The target, a DUF5018 domain-containing protein from Sphingobacterium, has the sequence: MLLTFISNQSKSILLLSLSILALAQSCKTEYVDFPYNEIESFSIEDPAGNPLHASIVGDKIMVYWPPLVEQPETVTPTIAISERASIQPASGTPVSIASNEPINYTVTAQDGTKKTYTLVFNYNQPILIANITDQQYVTGDIDYTYAFFRVSGQNIITDSLQTVAYLVDKDGMERKLNLATIKSTMITFSRSKATDPAPGLYRIKLVSGKYTVLTDQFEVVLLQPN

The starting design, an 87-residue minibinder, has the sequence: DEKEERDRYILIFAAQTIGNLEEYKEFLENAGNPEEKEQILKQFKQYVKNFFELMARLFPDDNDPLAVAIIAPVLPVVDSVLAVARR

Backbone model:
Amino acid sequence: MLLTFISNQSKSILLLSLSILALAQSCKTEYVDFPYNEIESFSIEDPAGNPLHASIVGDKIMVYWPPLVEQPETVTPTIAISERASIQPASGTPVSIASNEPINYTVTAQDGTKKTYTLVFNYNQPILIANITDQQYVTGDIDYTYAFFRVSGQNIITDSLQTVAYLVDKDGMERKLNLATIKSTMITFSRSKATDPAPGLYRIKLVSGKYTVLTDQFEVVLLQPN
Amino acid sequence: DEKEERDRYILIFAAQTIGNLEEYKEFLENAGNPEEKEQILKQFKQYVKNFFELMARLFPDDNDPLAVAIIAPVLPVVDSVLAVARR
Repeated sequence: MLLTFISNQSKSILLLSLSILALAQSCKTEYVDFPYNEIESFSIEDPAGNPLHASIVGDKIMVYWPPLVEQPETVTPTIAISERASIQPASGTPVSIASNEPINYTVTAQDGTKKTYTLVFNYNQPILIANITDQQYVTGDIDYTYAFFRVSGQNIITDSLQTVAYLVDKDGMERKLNLATIKSTMITFSRSKATDPAPGLYRIKLVSGKYTVLTDQFEVVLLQPN
Repeated sequence: DEKEERDRYILIFAAQTIGNLEEYKEFLENAGNPEEKEQILKQFKQYVKNFFELMARLFPDDNDPLAVAIIAPVLPVVDSVLAVARR
């Protein structure tokens, strides 16, 4: 290895001067504690192990949960933050997402300043499409407990906690329907003779995730066997 | 006329009944245990019985062409559900 000791003092003085100027700027940076308190990345895994990467918007950690994927009771985020900062809860700490309580992450910069982020789950639901399958539903004088009304569509959430339907009469009065079968493309509703709606005009209001659809009007007709 | 409208409602009711009967295949396939399967099958058989009793009331003449047209497509659906139940 050649130590150039730069047998010429002029070259050594120049290189030393440049190094001093670089160090002086670096020394000013080290003289001031880092003020940065940002979340640089935030991710969680769904139950299948697929990564869900958050969008950081202001003080919101926004995670879009995939449609039709059951949310677990807890998640274990992987978090990157500003250099020399700390965060509470720490990266790799399980947190409960089952309650309505807000989930906050506080980042503390080296200089002690703090920023609090709120974890927000958004359901990334495609547009709900749903309508009645028939313009008339004909009831008979038959007592049975299965399927009466039918709705067909697209992007119906099959989780019964996220999908609910109502029978809406011509006056706007709503009665909750009991779901028999829930598929992404079809819903059927249970009934009994004792709870059948009176003959008349109705719509179905379907709430599935963040969308609400009011179907076309249909008629309930009572078939009179005699 | 009133007969044409009543016949149309009977045809709608019959078509809806076929759809409901076919749904029992899924109920039987998704049954979690033999007791649940047995209860589903019992309900299915009662539903079929009630349907044919209603048809007999609607059509006192067994040879009514409309009754024949309605019953014919129902029978293979009933058989297909019973086949699922035997698996």

The site combines strand residues, including Val138, Phe148, Arg150 and Leu223, with a loop from Gly140 to Thr145 and the chain end around Pro225. The binder's first helix lies mainly across the strands, while its second follows the loop. Below, all residues numbered above 100 belong to the target and the rest to the binder. All structures and effects are computed predictions, and none has been confirmed by experiment. Each step modifies the working design, the best obtained so far.

The first step, N20M/E23M/R57K, greatly reduces predicted binding and is discarded. In the starting binder, Asn20 and Glu23 both engage the target's Arg150, while Arg57 pairs with Asp141. Methionine cannot reproduce the polar bonds to Arg150, which may contribute, but the variant cannot be placed reliably.

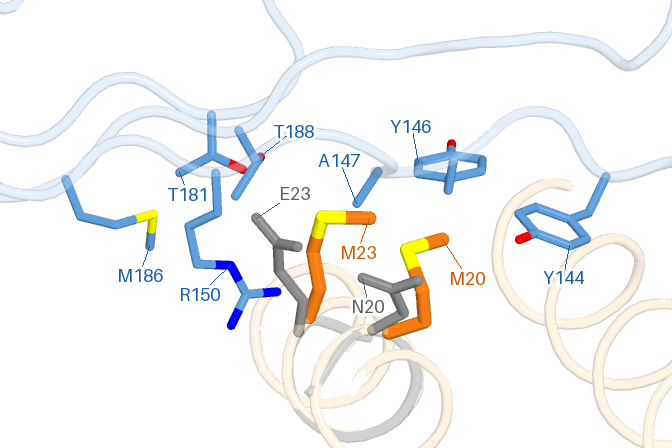
E23M and N20M overlaid on the earlier pose, with old side chains gray, new ones orange and target residues, including Arg150 and Thr188, blue. Dashes in these pictures mark polar contacts in a single prediction; a bond that most other predictions lack is treated as absent in the text.

Q16N/N20D/R57K likewise gives a far poorer predicted binder, leaving the start in place. Gln16 normally hydrogen-bonds to the target backbone at Gln136 and Val138, but the variant's contacts are uncertain. R57K is common to both setbacks, although neither isolates it.

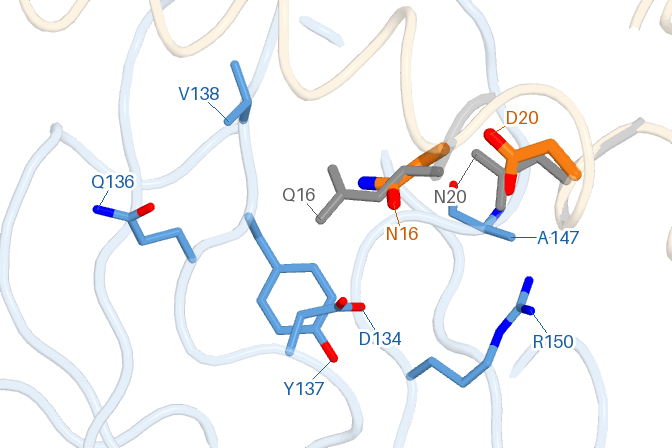
Q16N and N20D overlaid on the earlier pose, near target Gln136, Val138 and Arg150.

With Y9L/Q46H, predicted binding is improved, and both replacements enter the working design. Leu9 preserves the tyrosine's packing against Val138 and Val221. On the second helix, His46 reaches the Asp143 backbone where glutamine had no lasting contact, a plausible source of the gain.

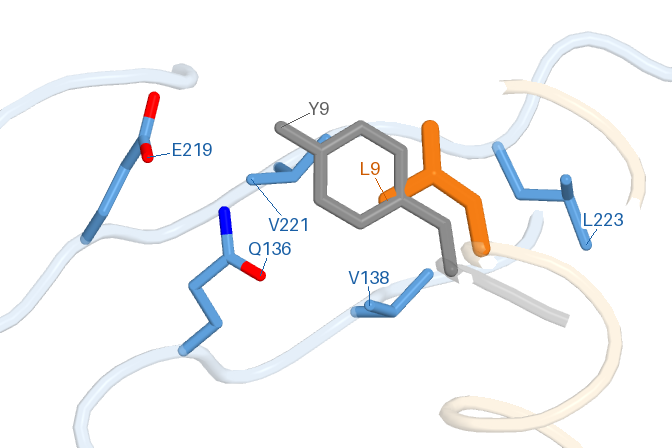
Y9L beside target Val138, Val221 and Leu223.

Q43F is predicted to stabilize the complex and is kept. In the working design, Gln43 only grazes Thr145, whereas phenylalanine rests against Tyr146. This aromatic packing apparently outweighs the loss of a salt bridge between binder Glu26 and Lys183.

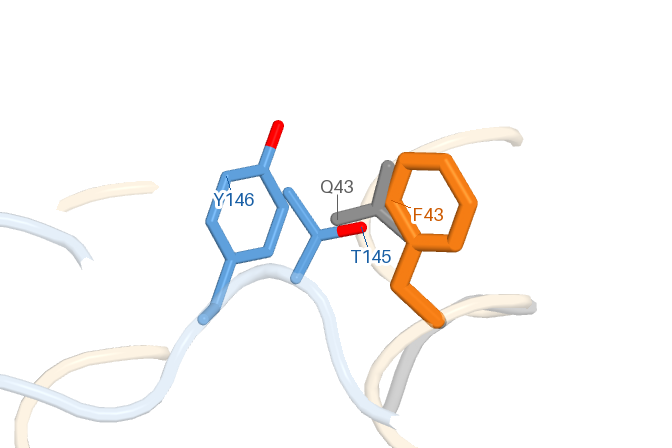
Q43F beside target Thr145 and Tyr146.

F51K/L58W is predicted to destabilize the complex severely and is dropped. Beforehand, Phe51 brushes Ile142 and Leu58 meets Pro225; afterwards, no dependable arrangement emerges. Lysine may disturb the binder's own hydrophobic packing, or tryptophan may crowd the target's chain end.

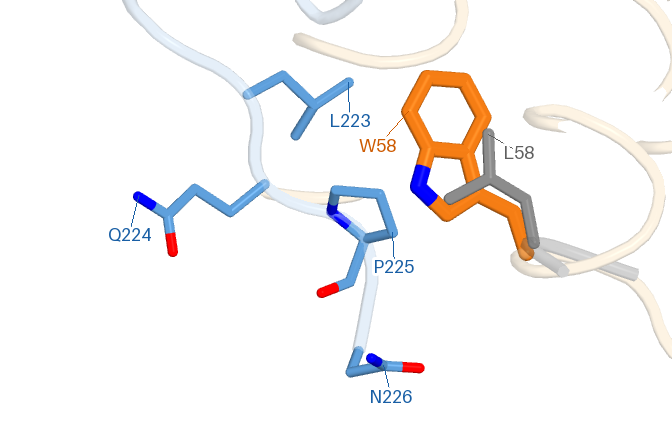
L58W beside target Leu223 and Pro225.

N20D/L54F yields a better predicted binder, which becomes the working design. Leu54 contacts only Ile142, but the larger phenylalanine also reaches Gly140, Asp141, Leu223 and Pro225, bridging loop and chain end. Asp20 exchanges a hydrogen bond to Arg150 for one to the Phe148 backbone, and the Glu26 salt bridge returns. Either replacement could be responsible.

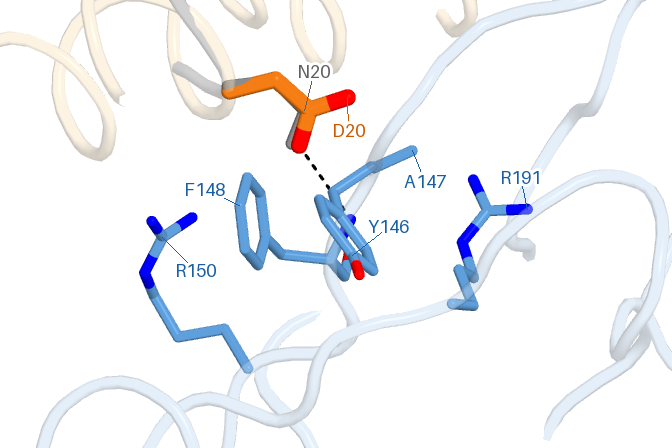
N20D beside target Ala147, Phe148 and Arg150.

Predicted binding is sharply reduced by L9E/D20E/E23D, which is set aside. Its binding geometry is unresolved. The replacements put a charge where Leu9 meets two valines and alter the reach of both carboxylates near Phe148 and Arg150, so conserving their charge need not conserve their bonds.

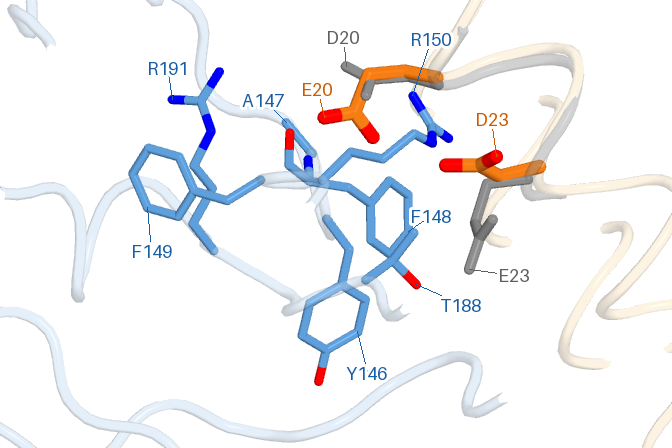
D20E and E23D overlaid on the earlier pose, near target Phe148, Arg150 and Thr188.

R6L/F27V/L58Y also produces a far poorer predicted binder and is rejected. Leu6 lacks the arginine's hydrogen bond to the Pro225 backbone, Val27 loses the phenylalanine's contacts with Phe148 and Ala180, and Tyr58 keeps Leu223 but gives up Pro225. Losses at both ends of the interface probably add up.

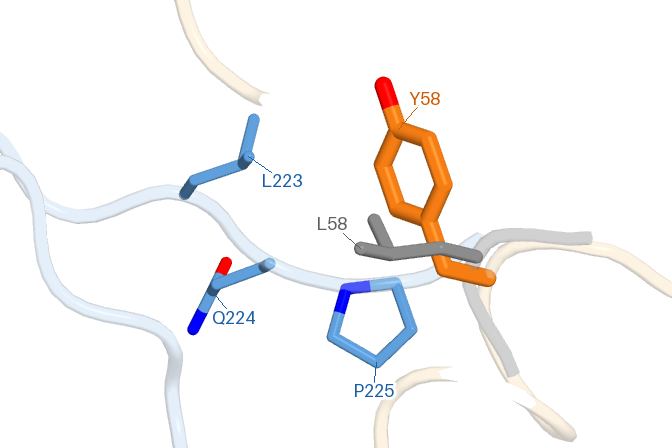
L58Y beside target Leu223, Gln224 and Pro225.

E23A/H46Y/F54Y reduces predicted binding, so the working design stands. Ala23 still touches Phe148 but forfeits the glutamate's bonds to Arg150, Thr181 and Thr188. Tyr46 shifts its packing from Tyr144 and Thr145 to Tyr146, while Tyr54 gains a hydrogen bond to the Leu223 backbone but leaves Gly140 and Asp141. These effects cannot be separated.

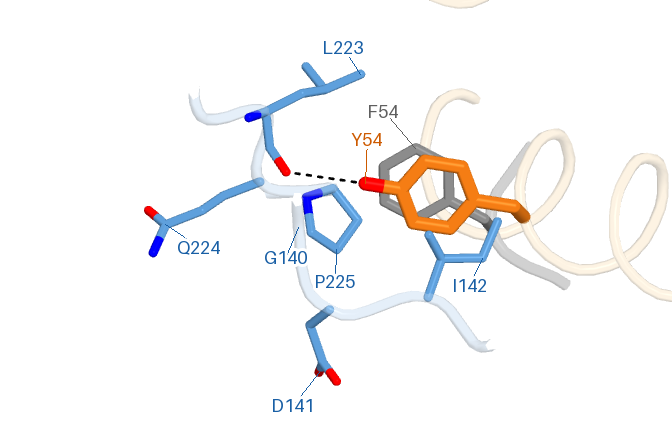
F54Y beside target Ile142, Leu223 and Pro225.

N50I alone is predicted to destabilize the complex greatly and is not retained. Asn50 lies against Asp143 and hydrogen-bonds to its backbone, while the variant has no trustworthy placement. A bulky, branched, nonpolar side chain may fit poorly so close to this acidic loop.

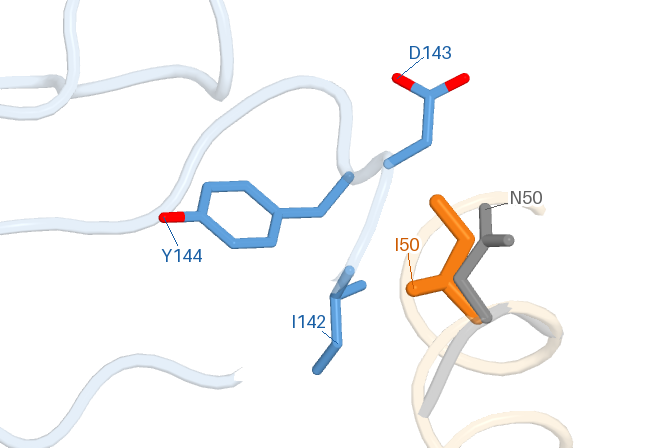
N50I overlaid on the earlier pose, near target Ile142, Asp143 and Tyr144.

After R8I/F13Y, predicted binding is much reduced, and neither replacement is kept. The new contacts cannot be assigned. Isoleucine cannot supply the hydrogen bond from Arg8 to Gln136, and tyrosine would bring a hydroxyl into the nonpolar setting of Phe13, among Val138, Ile142 and Leu223.

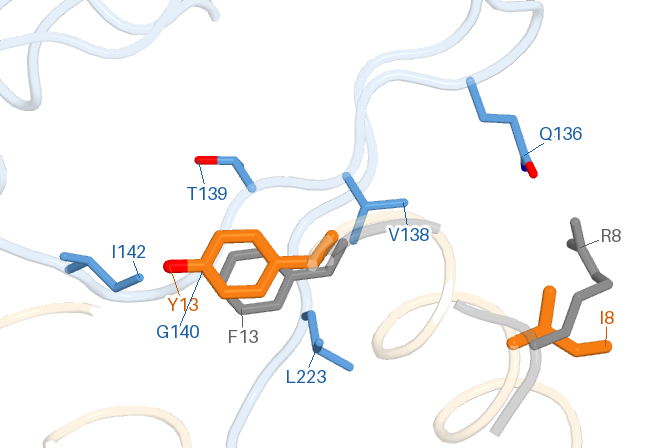
F13Y and R8I overlaid on the earlier pose, near target Gln136, Val138 and Ile142.

Q16N/G19A/E23T improves predicted binding and is carried forward. Asn16 keeps the glutamine's bonds to the target backbone. Ala19 loses the glycine's backbone bond to Arg150, and Thr23 retains Phe148 while shedding the glutamate's polar network. Packing shifts along the first helix, but the contacts do not readily explain the gain; alanine's preference for helices may help. Q16N and N20D, once rejected alongside R57K, are now both accommodated.

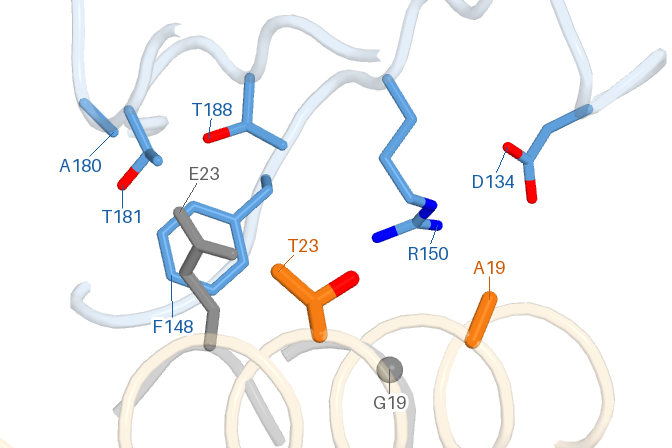
E23T and G19A beside target Asp134, Phe148 and Arg150.

A19G/F43E gives a poorer predicted binder and is discarded. Gly19 remains at the edge of Arg150 and Glu43 still meets Tyr146, but binder Asp20 loses a salt bridge it has acquired with Arg150. A more flexible helix or the missing aromatic ring could account for the decline.

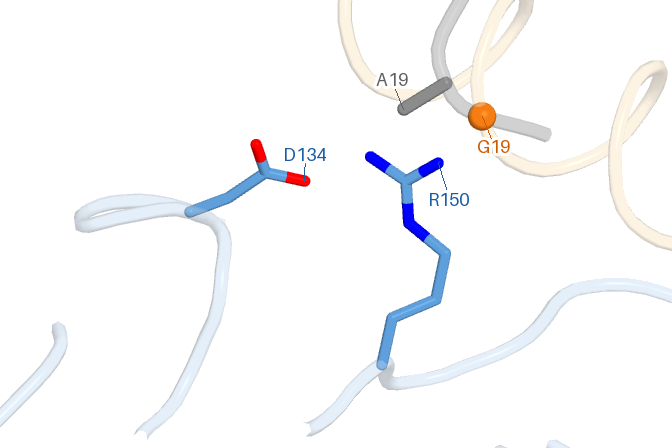
A19G beside target Asp134 and Arg150.

I12E/Y47F is predicted to destabilize the complex markedly and is dropped. The contacts offer no explanation, since position 12 still meets Gln136 and Val138, and position 47 still meets Tyr146 and Ala147. Burying a carboxylate against valine may be costly, though the lost tyrosine hydroxyl could also matter.

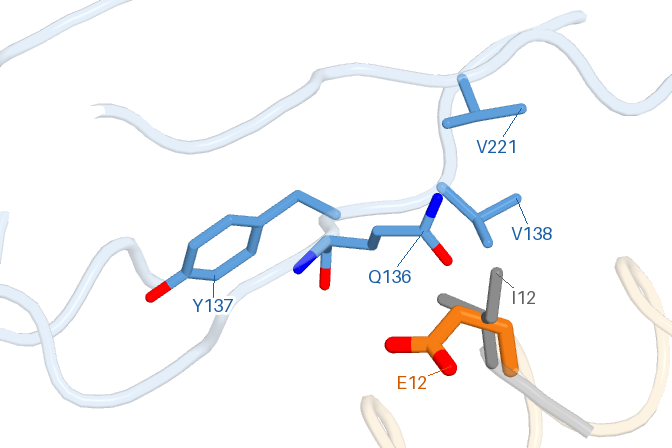
I12E beside target Gln136 and Val138.

Predicted binding is improved by F27L/N50G/F59Y, which becomes the working design. Leu27 keeps Phe148 and Thr181 and adds Ala180, while position 59, in a binder loop, stays clear of the target. Gly50 gives up the hydrogen bond to Asp143, suggesting that the earlier isoleucine suffers more from its shape than from losing that bond.

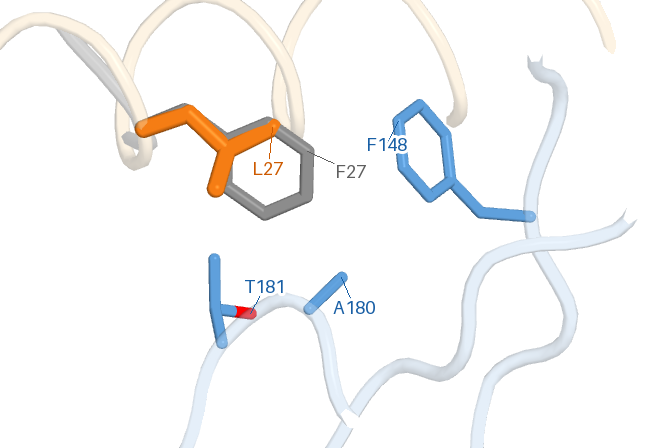
F27L near target Phe148, Ala180 and Thr181, with the old binder overlaid on the new pose.

H46I leaves predicted binding essentially unchanged, and histidine stays. His46 hydrogen-bonds to Asp143 and Thr145, whereas isoleucine only skims the loop. Those bonds appear dispensable here, which cautions against crediting histidine alone for the gain from Y9L/Q46H.

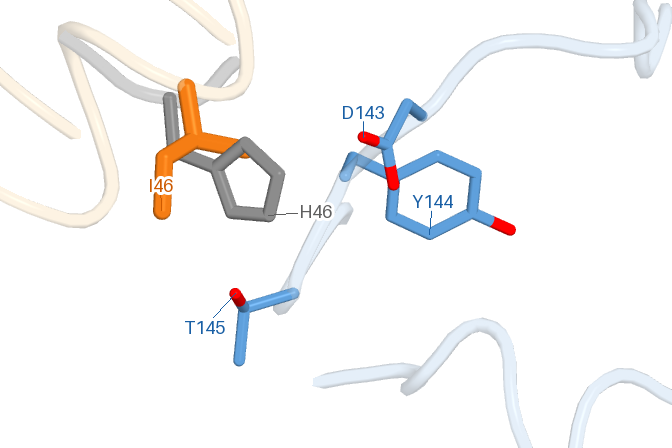
H46I beside target Asp143, Tyr144 and Thr145.

The best design carries Y9L/Q16N/G19A/N20D/E23T/F27L/Q43F/Q46H/N50G/L54F/F59Y. It is a far better predicted binder than the start, with a confidently modelled interface, and has the sequence: DEKEERDRLILIFAANTIADLETYKELLENAGNPEEKEQILKFFKHYVKGFFEFMARLYPDDNDPLAVAIIAPVLPVVDSVLAVARR

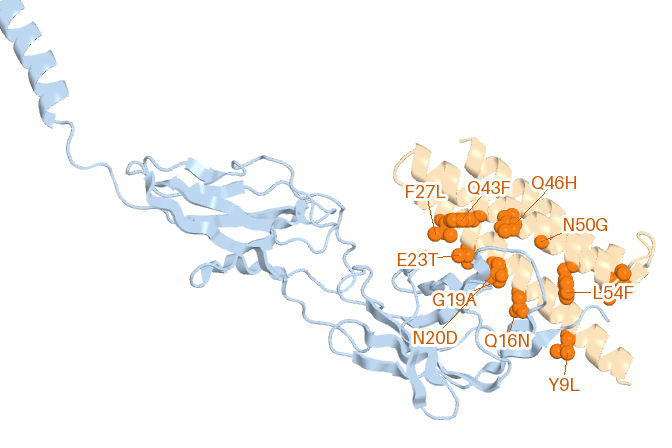
The final complex, with the target pale blue, the binder pale orange and side chains that differ from the start as orange spheres.

Against this target, the predictions favor a first helix with nonpolar side chains at positions 9, 12 and 13 around Val138, and an amide at 16 to bond with the strand backbone. Further along, they favor alanine at 19, aspartate at 20 facing Arg150 and the Phe148 backbone, and threonine and leucine at 23 and 27 over Phe148. On the second helix, they favor phenylalanine at 43 against Tyr146, the only gain traced to a single replacement, and phenylalanine at 54 between Ile142 and Pro225. Arginines at 6, 8 and 57 supply peripheral hydrogen bonds, while position 46 accepts histidine or isoleucine.

The clearest feature to avoid is isoleucine at 50, where asparagine and glycine are accommodated. The predictions also disfavor charges at 9, 12 or 51, tyrosine at 13 and large aromatics at 58, although each of these is seen only in combination with other replacements.